Reading a minibinder interface on a DUF1311 protein

The binder covers a mostly helical surface of a DUF1311 domain-containing protein from Rhodobacterales, where nonpolar side chains lie among serines and arginines. It is a 63-residue minibinder whose long first helix makes most of the contact, supported by its second and third helices.

Target sequence: MWGYRQMLAGMAVFSGFLVANTVPALAQMSPVEHAVSYLDACLETTDYAADQRDEAERSSSRYIAMSVLTSRLDTECLSTPLGYCEEGGQADPECLSAVMTEINDRAAKILSRLPEEIQGTGFAPRSYKRRLESARQGPDRTDNCEVPDAYSENYCEALESAMHLHSVRVLNRMVQSNSSENGDN

Starting binder sequence: MSSIDDDEDLEAIVIEFVAEELENILFDLEGDDDNRELVRRIREVLPDLKNKSFKEILELFGL

Co-folded model of the target and the binder:
Amino acid sequence: MWGYRQMLAGMAVFSGFLVANTVPALAQMSPVEHAVSYLDACLETTDYAADQRDEAERSSSRYIAMSVLTSRLDTECLSTPLGYCEEGGQADPECLSAVMTEINDRAAKILSRLPEEIQGTGFAPRSYKRRLESARQGPDRTDNCEVPDAYSENYCEALESAMHLHSVRVLNRMVQSNSSENGDN
Amino acid sequence: MSSIDDDEDLEAIVIEFVAEELENILFDLEGDDDNRELVRRIREVLPDLKNKSFKEILELFGL
């Protein structure tokens, strides 16, 4: 439910920026607090949706389709709160930096709990091992920084952190799916 | 979920995430003779990914 057109550039109005500044400090949330709150709620919903689909067959085509779909879901969850920093056409670099820090902290927490390997047949164990090695290198996607205008470089850095968290979340889903398949709860 | 689906900027962000995922899959499937056709499809789509819609990408993989 909730938002409709407010997540896009040029949209606005309903929660983070319209009249939040007139609310007494006891009830007021900053744009960063709103972004983090949205991130929490959205990622939990995405995790539930991914769990409902983790019974996908092991065929390579279905695995790829599921991977593409979960990338879409995470993208919506991770990009929307960055928009809270840019509503009204102006980027707030401190807001983007704070949200990026939160994203990186979440990625680090998940990564620290991931097993070194998973069991299974097919390419999933090799895929997991290689992706884990790549994820341990942290965010590093310089190609994302070709957007030319005002708020672009801070946004590119935040997107690289979002992609990193997504990659770590994919690893975590592979662990969860593997546990369910093997019956080891 | 929201009205983001009207924004070309969101679509570009989705493509970036999808490109990352496809690159990971490509690396894992290379050298696996059982998946040579799938590897070839991924290699063909990746350089031109920005020119494809999300729907077109799903259709390439049988969705």

None of these binders has been made or assayed, so every structure and binding outcome is a computed prediction. Each mutant is built from and compared with the parent, the best design up to that point. All replacements are in the binder.

1. Can N to G at position 24 and I to V at position 25 go in without a predicted loss of binding? Result: No, binding likely drops. In the parent's first helix, N24 hydrogen bonds to target R130 and lies against target R131, while I25 rests on target I64. The mutant cannot be placed reliably on the target. Glycine removes a polar side chain and tends to loosen helices, and valine shortens the nonpolar reach, so either could be responsible. The parent stays.

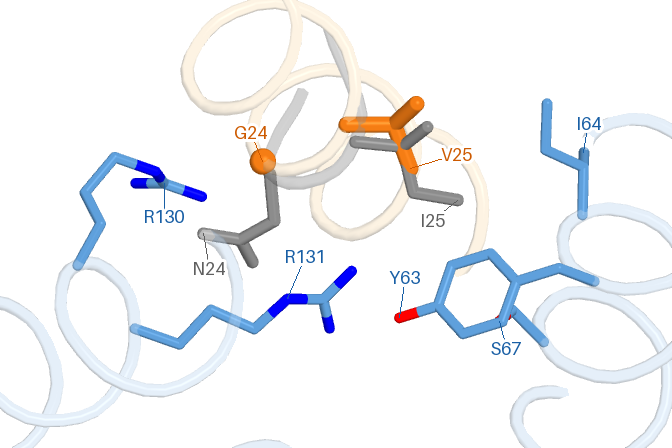
Positions 24 (N to G) and 25 (I to V) overlaid on the parent's pose near target I64, R130 and R131, with old side chains gray, new ones orange and target residues blue. Only one of the repeated predictions is pictured each time, with dashes for its possible hydrogen bonds; a bond that most other predictions lack is treated as absent in the text.

2. Is the mutant with L to I at position 22 predicted to be better, worse or tied? Result: Much worse. L22, in the first helix, only grazes target I64 and V68, yet the mutant has no dependable binding pose. Such light contacts do not explain the loss. Isoleucine branches closer to the backbone and may fit poorly where the binder's own helices meet. L22 stays.

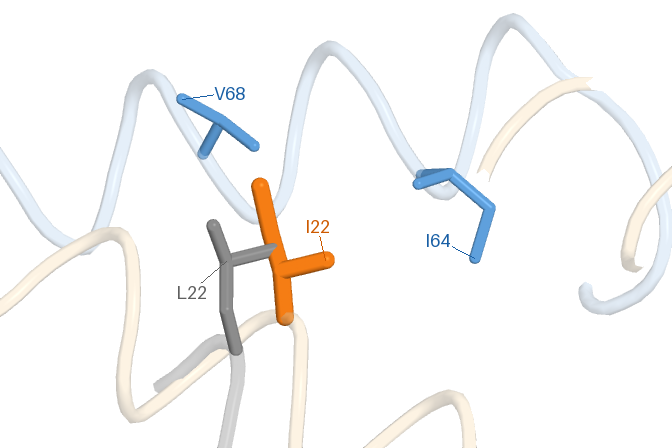
L to I at position 22, beside target I64 and V68.

3. Would swapping the parent for a mutant with E to A at position 21, L to M at position 29 and F to H at position 61 improve predicted binding? Result: No, it is a large setback. In the first helix, E21 forms a salt bridge with target R131 and touches target S67, and L29 meets target F123. F61, in the third helix, lies against target I64 and makes a backbone hydrogen bond to target S61. The mutant's placement is uncertain. It loses a charge and alters two nonpolar side chains, so the blame cannot be assigned. None is kept.

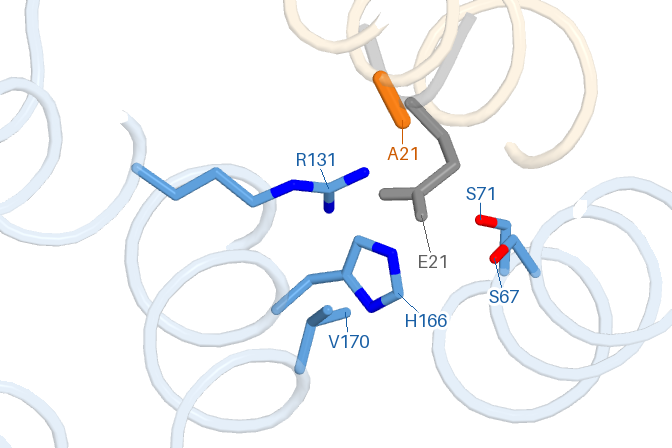
E to A at position 21, overlaid on the parent's pose near target S67 and R131.

4. Briefly, what does L to A at position 63 do to predicted binding? Result: Essentially nothing. The binder's last residue, L63, sits against target A65, which alanine only brushes. This contact at the chain's end appears to contribute little. With no gain, the parent keeps L63.

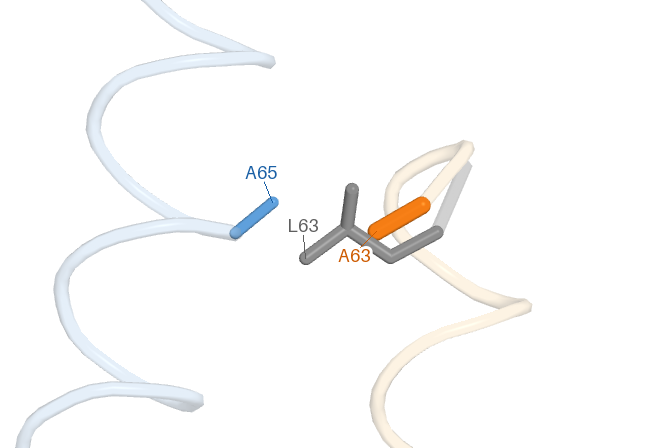
L to A at position 63 beside target A65, with the old binder overlaid on the new pose.

5. Does S to P at position 3 help or hurt predicted binding? Result: Neither. S3, in the opening loop, has no lasting contact with the target, whereas proline settles against target Y151. A new contact on a probably mobile tail need not add anything. S3 remains.

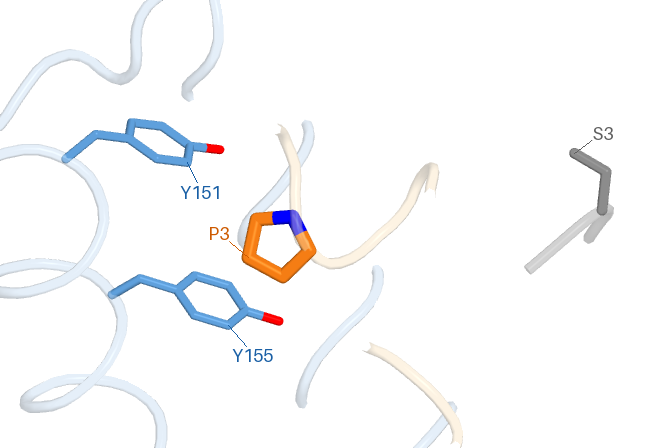
S to P at position 3 near target Y151 and Y155, with the old binder overlaid on the new pose.

6. Is predicted binding enhanced by V to Q at position 18? Result: No, it is diminished. V18, in the first helix, makes a nonpolar contact with target V68, and the mutant has no well-defined pose. Glutamine is longer and its amide needs hydrogen-bond partners, which a valine side chain cannot supply. That mismatch is the likely cost, and V18 stays.

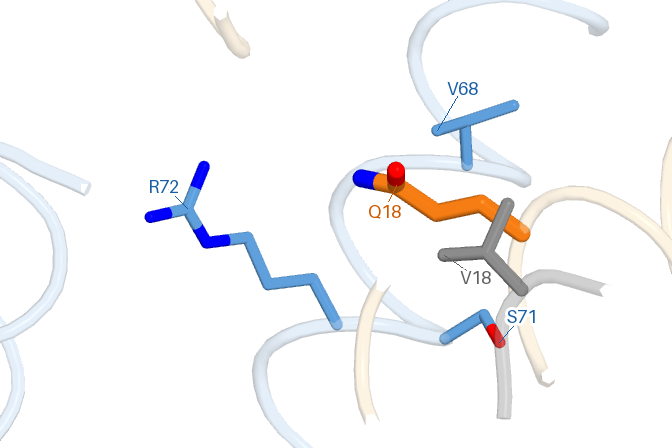
V to Q at position 18, near target V68, S71 and R72.

7. Can I to V at position 57 and F to Y at position 61 go in without a predicted loss of binding? Result: No, binding likely drops sharply. Both lie in the third helix, where I57 skims target V68 and F61 contacts target S61 and I64. No reliable complex emerges. Tyrosine's hydroxyl may suit this site poorly, as histidine's polar ring may have in mutant 3, but neither is tested alone, and the smaller valine could leave a gap. Both replacements are dropped.

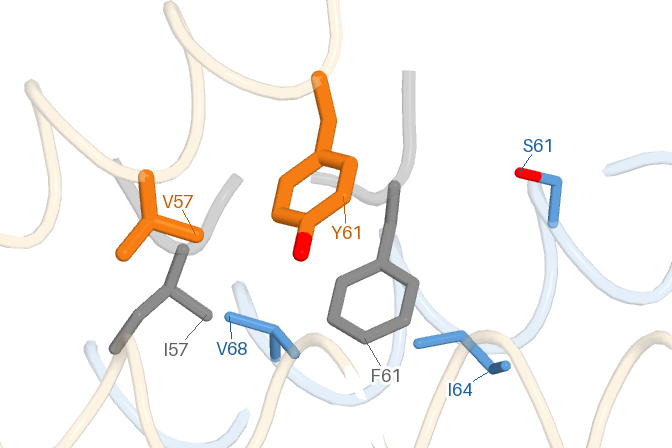
I to V at position 57 and F to Y at position 61, overlaid on the parent's pose near target S61, I64 and V68.

8. Is the mutant with L to F at position 10, I to L at position 13 and D to E at position 32 predicted to be better, worse or tied? Result: Better. Early in the first helix, L10 only grazes target T75 and S79, while the larger F10 lies against target T75 and E76. L13 keeps isoleucine's contacts with target T75 and L159. In the loop after this helix, E32 reaches target F123, where the shorter D32 has no stable contact. Binder D28 also gains target F123, while binder E21 loses target S67. Fuller coverage at both ends of the helix may explain the gain, though no replacement is isolated. This mutant becomes the parent.

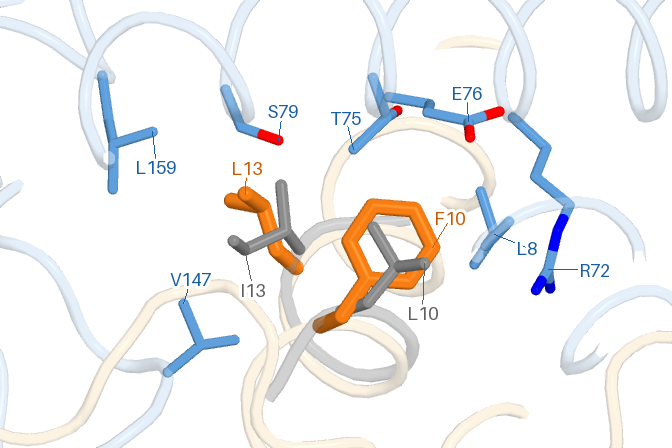
L to F at position 10 and I to L at position 13, near target T75, E76, S79 and L159.

9. Would swapping the parent for a mutant with M to Y at position 1, V to N at position 14 and I to M at position 25 improve predicted binding? Result: No, it is a major setback. M1 makes no regular contact, but in the first helix V14 sits against target R72 and T75, and I25 against target I64. The mutant's pose is unresolved. Asparagine, polar and a weak helix former, is a plausible culprit, although the other replacements may contribute. The parent stays.

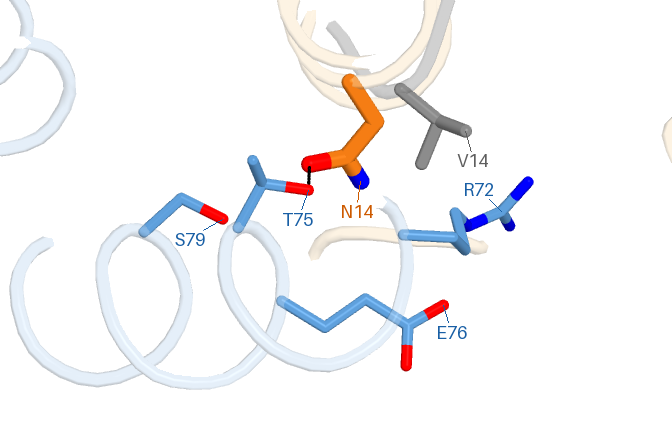
V to N at position 14, near target R72 and T75.

10. Briefly, what does E to Q at position 21 do to predicted binding? Result: It impairs it severely. The salt bridge from E21 to target R131 is no longer possible, and the binder cannot be positioned with confidence. Glutamine has almost the same shape without the charge, so the charge appears to be what counts. This also fits mutant 3, which has alanine here. E21 stays.

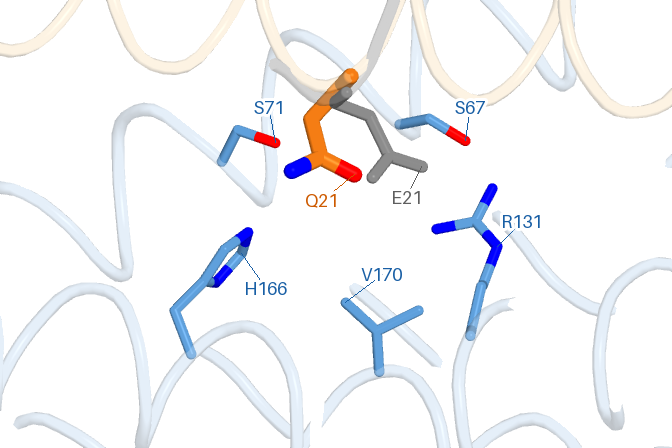
E to Q at position 21, overlaid on the parent's pose near target S67, R131 and H166.

11. Do E to R at position 20, L to W at position 22 and L to E at position 63 help or hurt predicted binding? Result: They hurt, and badly. In this parent E20 brushes target M163, L22 rests on target V68 and L63 on target A65. The mutant gives no trustworthy pose. Since even isoleucine is costly at position 22, bulky tryptophan may well fit poorly too, but the charge changes cannot be cleared. None is carried forward.

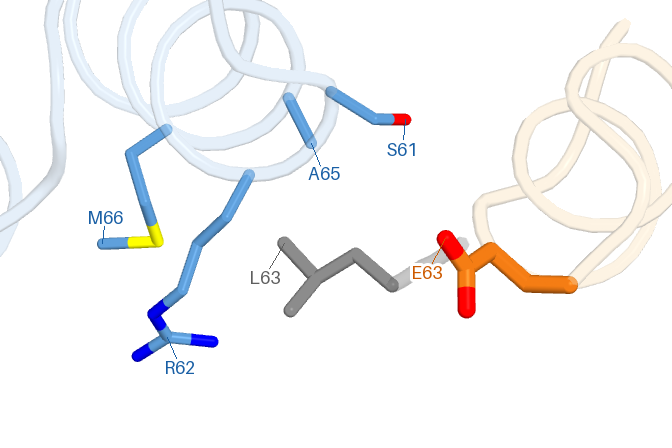
L to E at position 63, overlaid on the parent's pose near target R62 and A65.

12. Is predicted binding enhanced by G to I at position 62? Result: No, it is diminished. G62, in the closing loop, has no lasting target contact. Isoleucine just reaches target A65, but binder L63 loses its contact there, while binder E21 regains target S67. Glycine may allow a turn after the third helix that a branched residue resists. G62 stays.

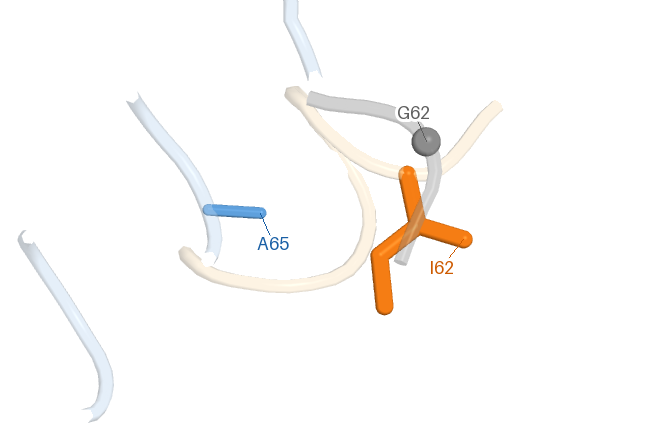
G to I at position 62, beside target A65.

13. Can S to Y at position 3 and I to L at position 25 go in without a predicted loss of binding? Result: Yes, binding should improve. S3 faintly touches target E86 in this parent, and Y3 finds no steady partner. L25 keeps target I64 and adds target Y63, and binder E21 again meets target S67. Leucine suits helices and seems to cover this nonpolar patch more fully, making it the likelier contributor, though it is not tested alone. Both replacements enter the new parent.

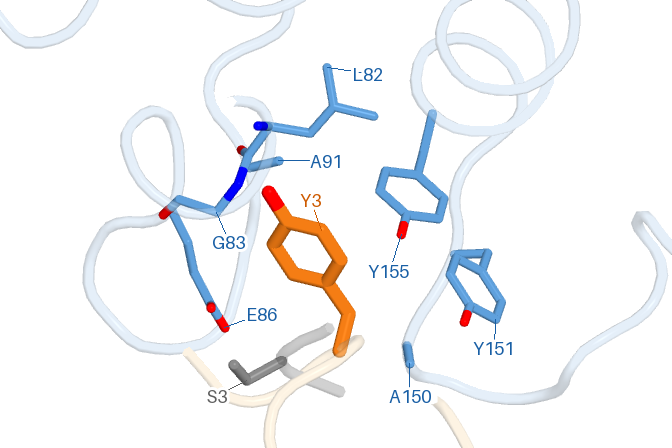
S to Y at position 3, with target E86, Y151 and Y155.

14. Is the mutant with Y to E at position 3 and N to L at position 35 predicted to be better, worse or tied? Result: Far worse. Position 3 has no consistent contact either way. In the loop before the second helix, L35 presses on target S59, which N35 only skims. Binder E32 gains a salt bridge to target R126, but binder L25 loses target Y63 and binder L29 loses target S59. A rearranged loop may disturb that packing, though the contacts do not clearly account for so large a loss. The parent stays.

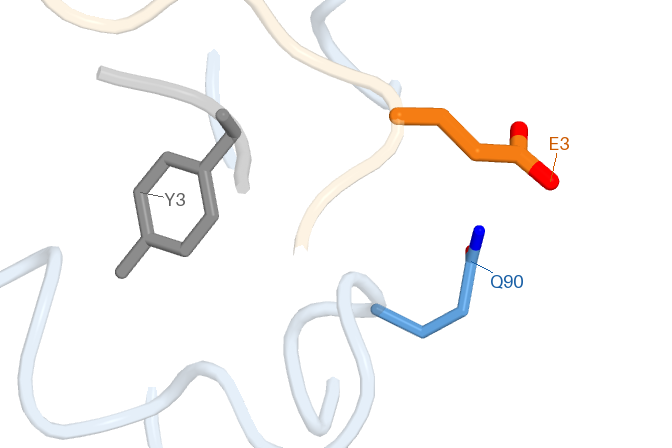
Y to E at position 3 with target Q90, the old binder overlaid on the new pose.

15. Would swapping the parent for a mutant with Y to P at position 3 and E to R at position 16 improve predicted binding? Result: No, it is a lateral change. Position 3 still has no settled contact. In the first helix, R16 keeps glutamate's contact with target M163 and adds a salt bridge to target E160, while binder L13 loses target T75. The bridge may be too exposed to add much, or may be offset by the lost packing. Neither replacement is kept.

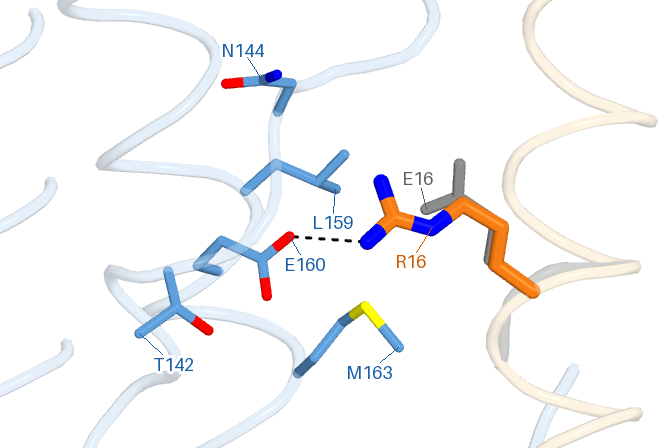
E to R at position 16, near target E160 and M163.

16. Briefly, what does F to A at position 27 do to predicted binding? Result: It improves it. Late in the first helix, both F27 and A27 lie against target R130, so the contacts do not explain the gain. Alanine favors helices and may leave R130 more room to pair with binder N24 and D28. This replacement is kept.

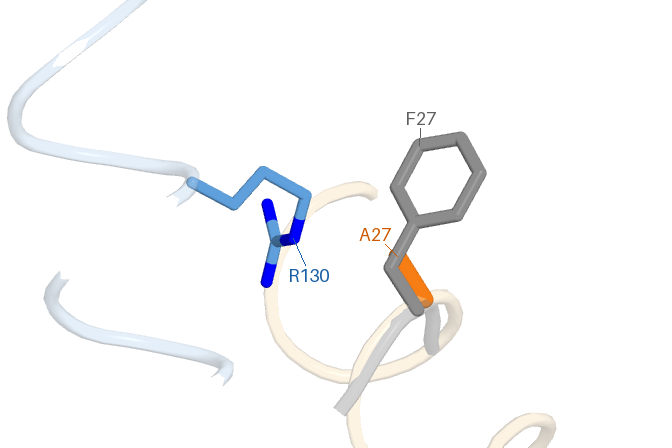
F to A at position 27, beside target R130.

Mutant 16 is the best design overall, with a confidently modelled interface and far better predicted binding than the start. It carries Y3, F10, L13, L25, A27 and E32.

Final binder sequence: MSYIDDDEDFEALVIEFVAEELENLLADLEGEDDNRELVRRIREVLPDLKNKSFKEILELFGL

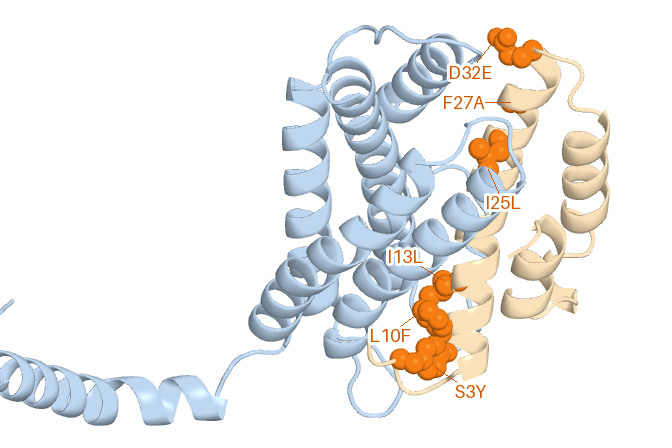
The whole final complex, with the target pale blue, the binder pale orange and side chains that differ from the start as orange spheres.

For this target, the predictions favor a long helix with nonpolar side chains along the contact face. Binder F10, L13, V14 and F17 cover the area around target T75, L159 and M163. Binder V18 and L22 meet target V68, L25 meets target Y63 and I64, and L29 meets target F123. Binder L38, F54, I57, L58 and F61 extend the cover from target S60 to R72.

They also favor acidic and hydrogen-bonding side chains facing the target's arginines. The clearest case is binder E21 with target R131. The final model also pairs binder N24 with target R130, D28 with R130 and R131, E32 with R126 and E11 with R72, though these are not tested singly. A small alanine is preferred to phenylalanine at binder position 27.

The predictions argue against neutralizing binder E21, making V18 polar, reshaping L22 or putting a branched residue in place of G62. Binder V14, N24, N35 and F61 are safest left alone, on weaker evidence from combined replacements. Position 3 and the size of the last side chain appear to matter little, and an added contact does not by itself mean better predicted binding.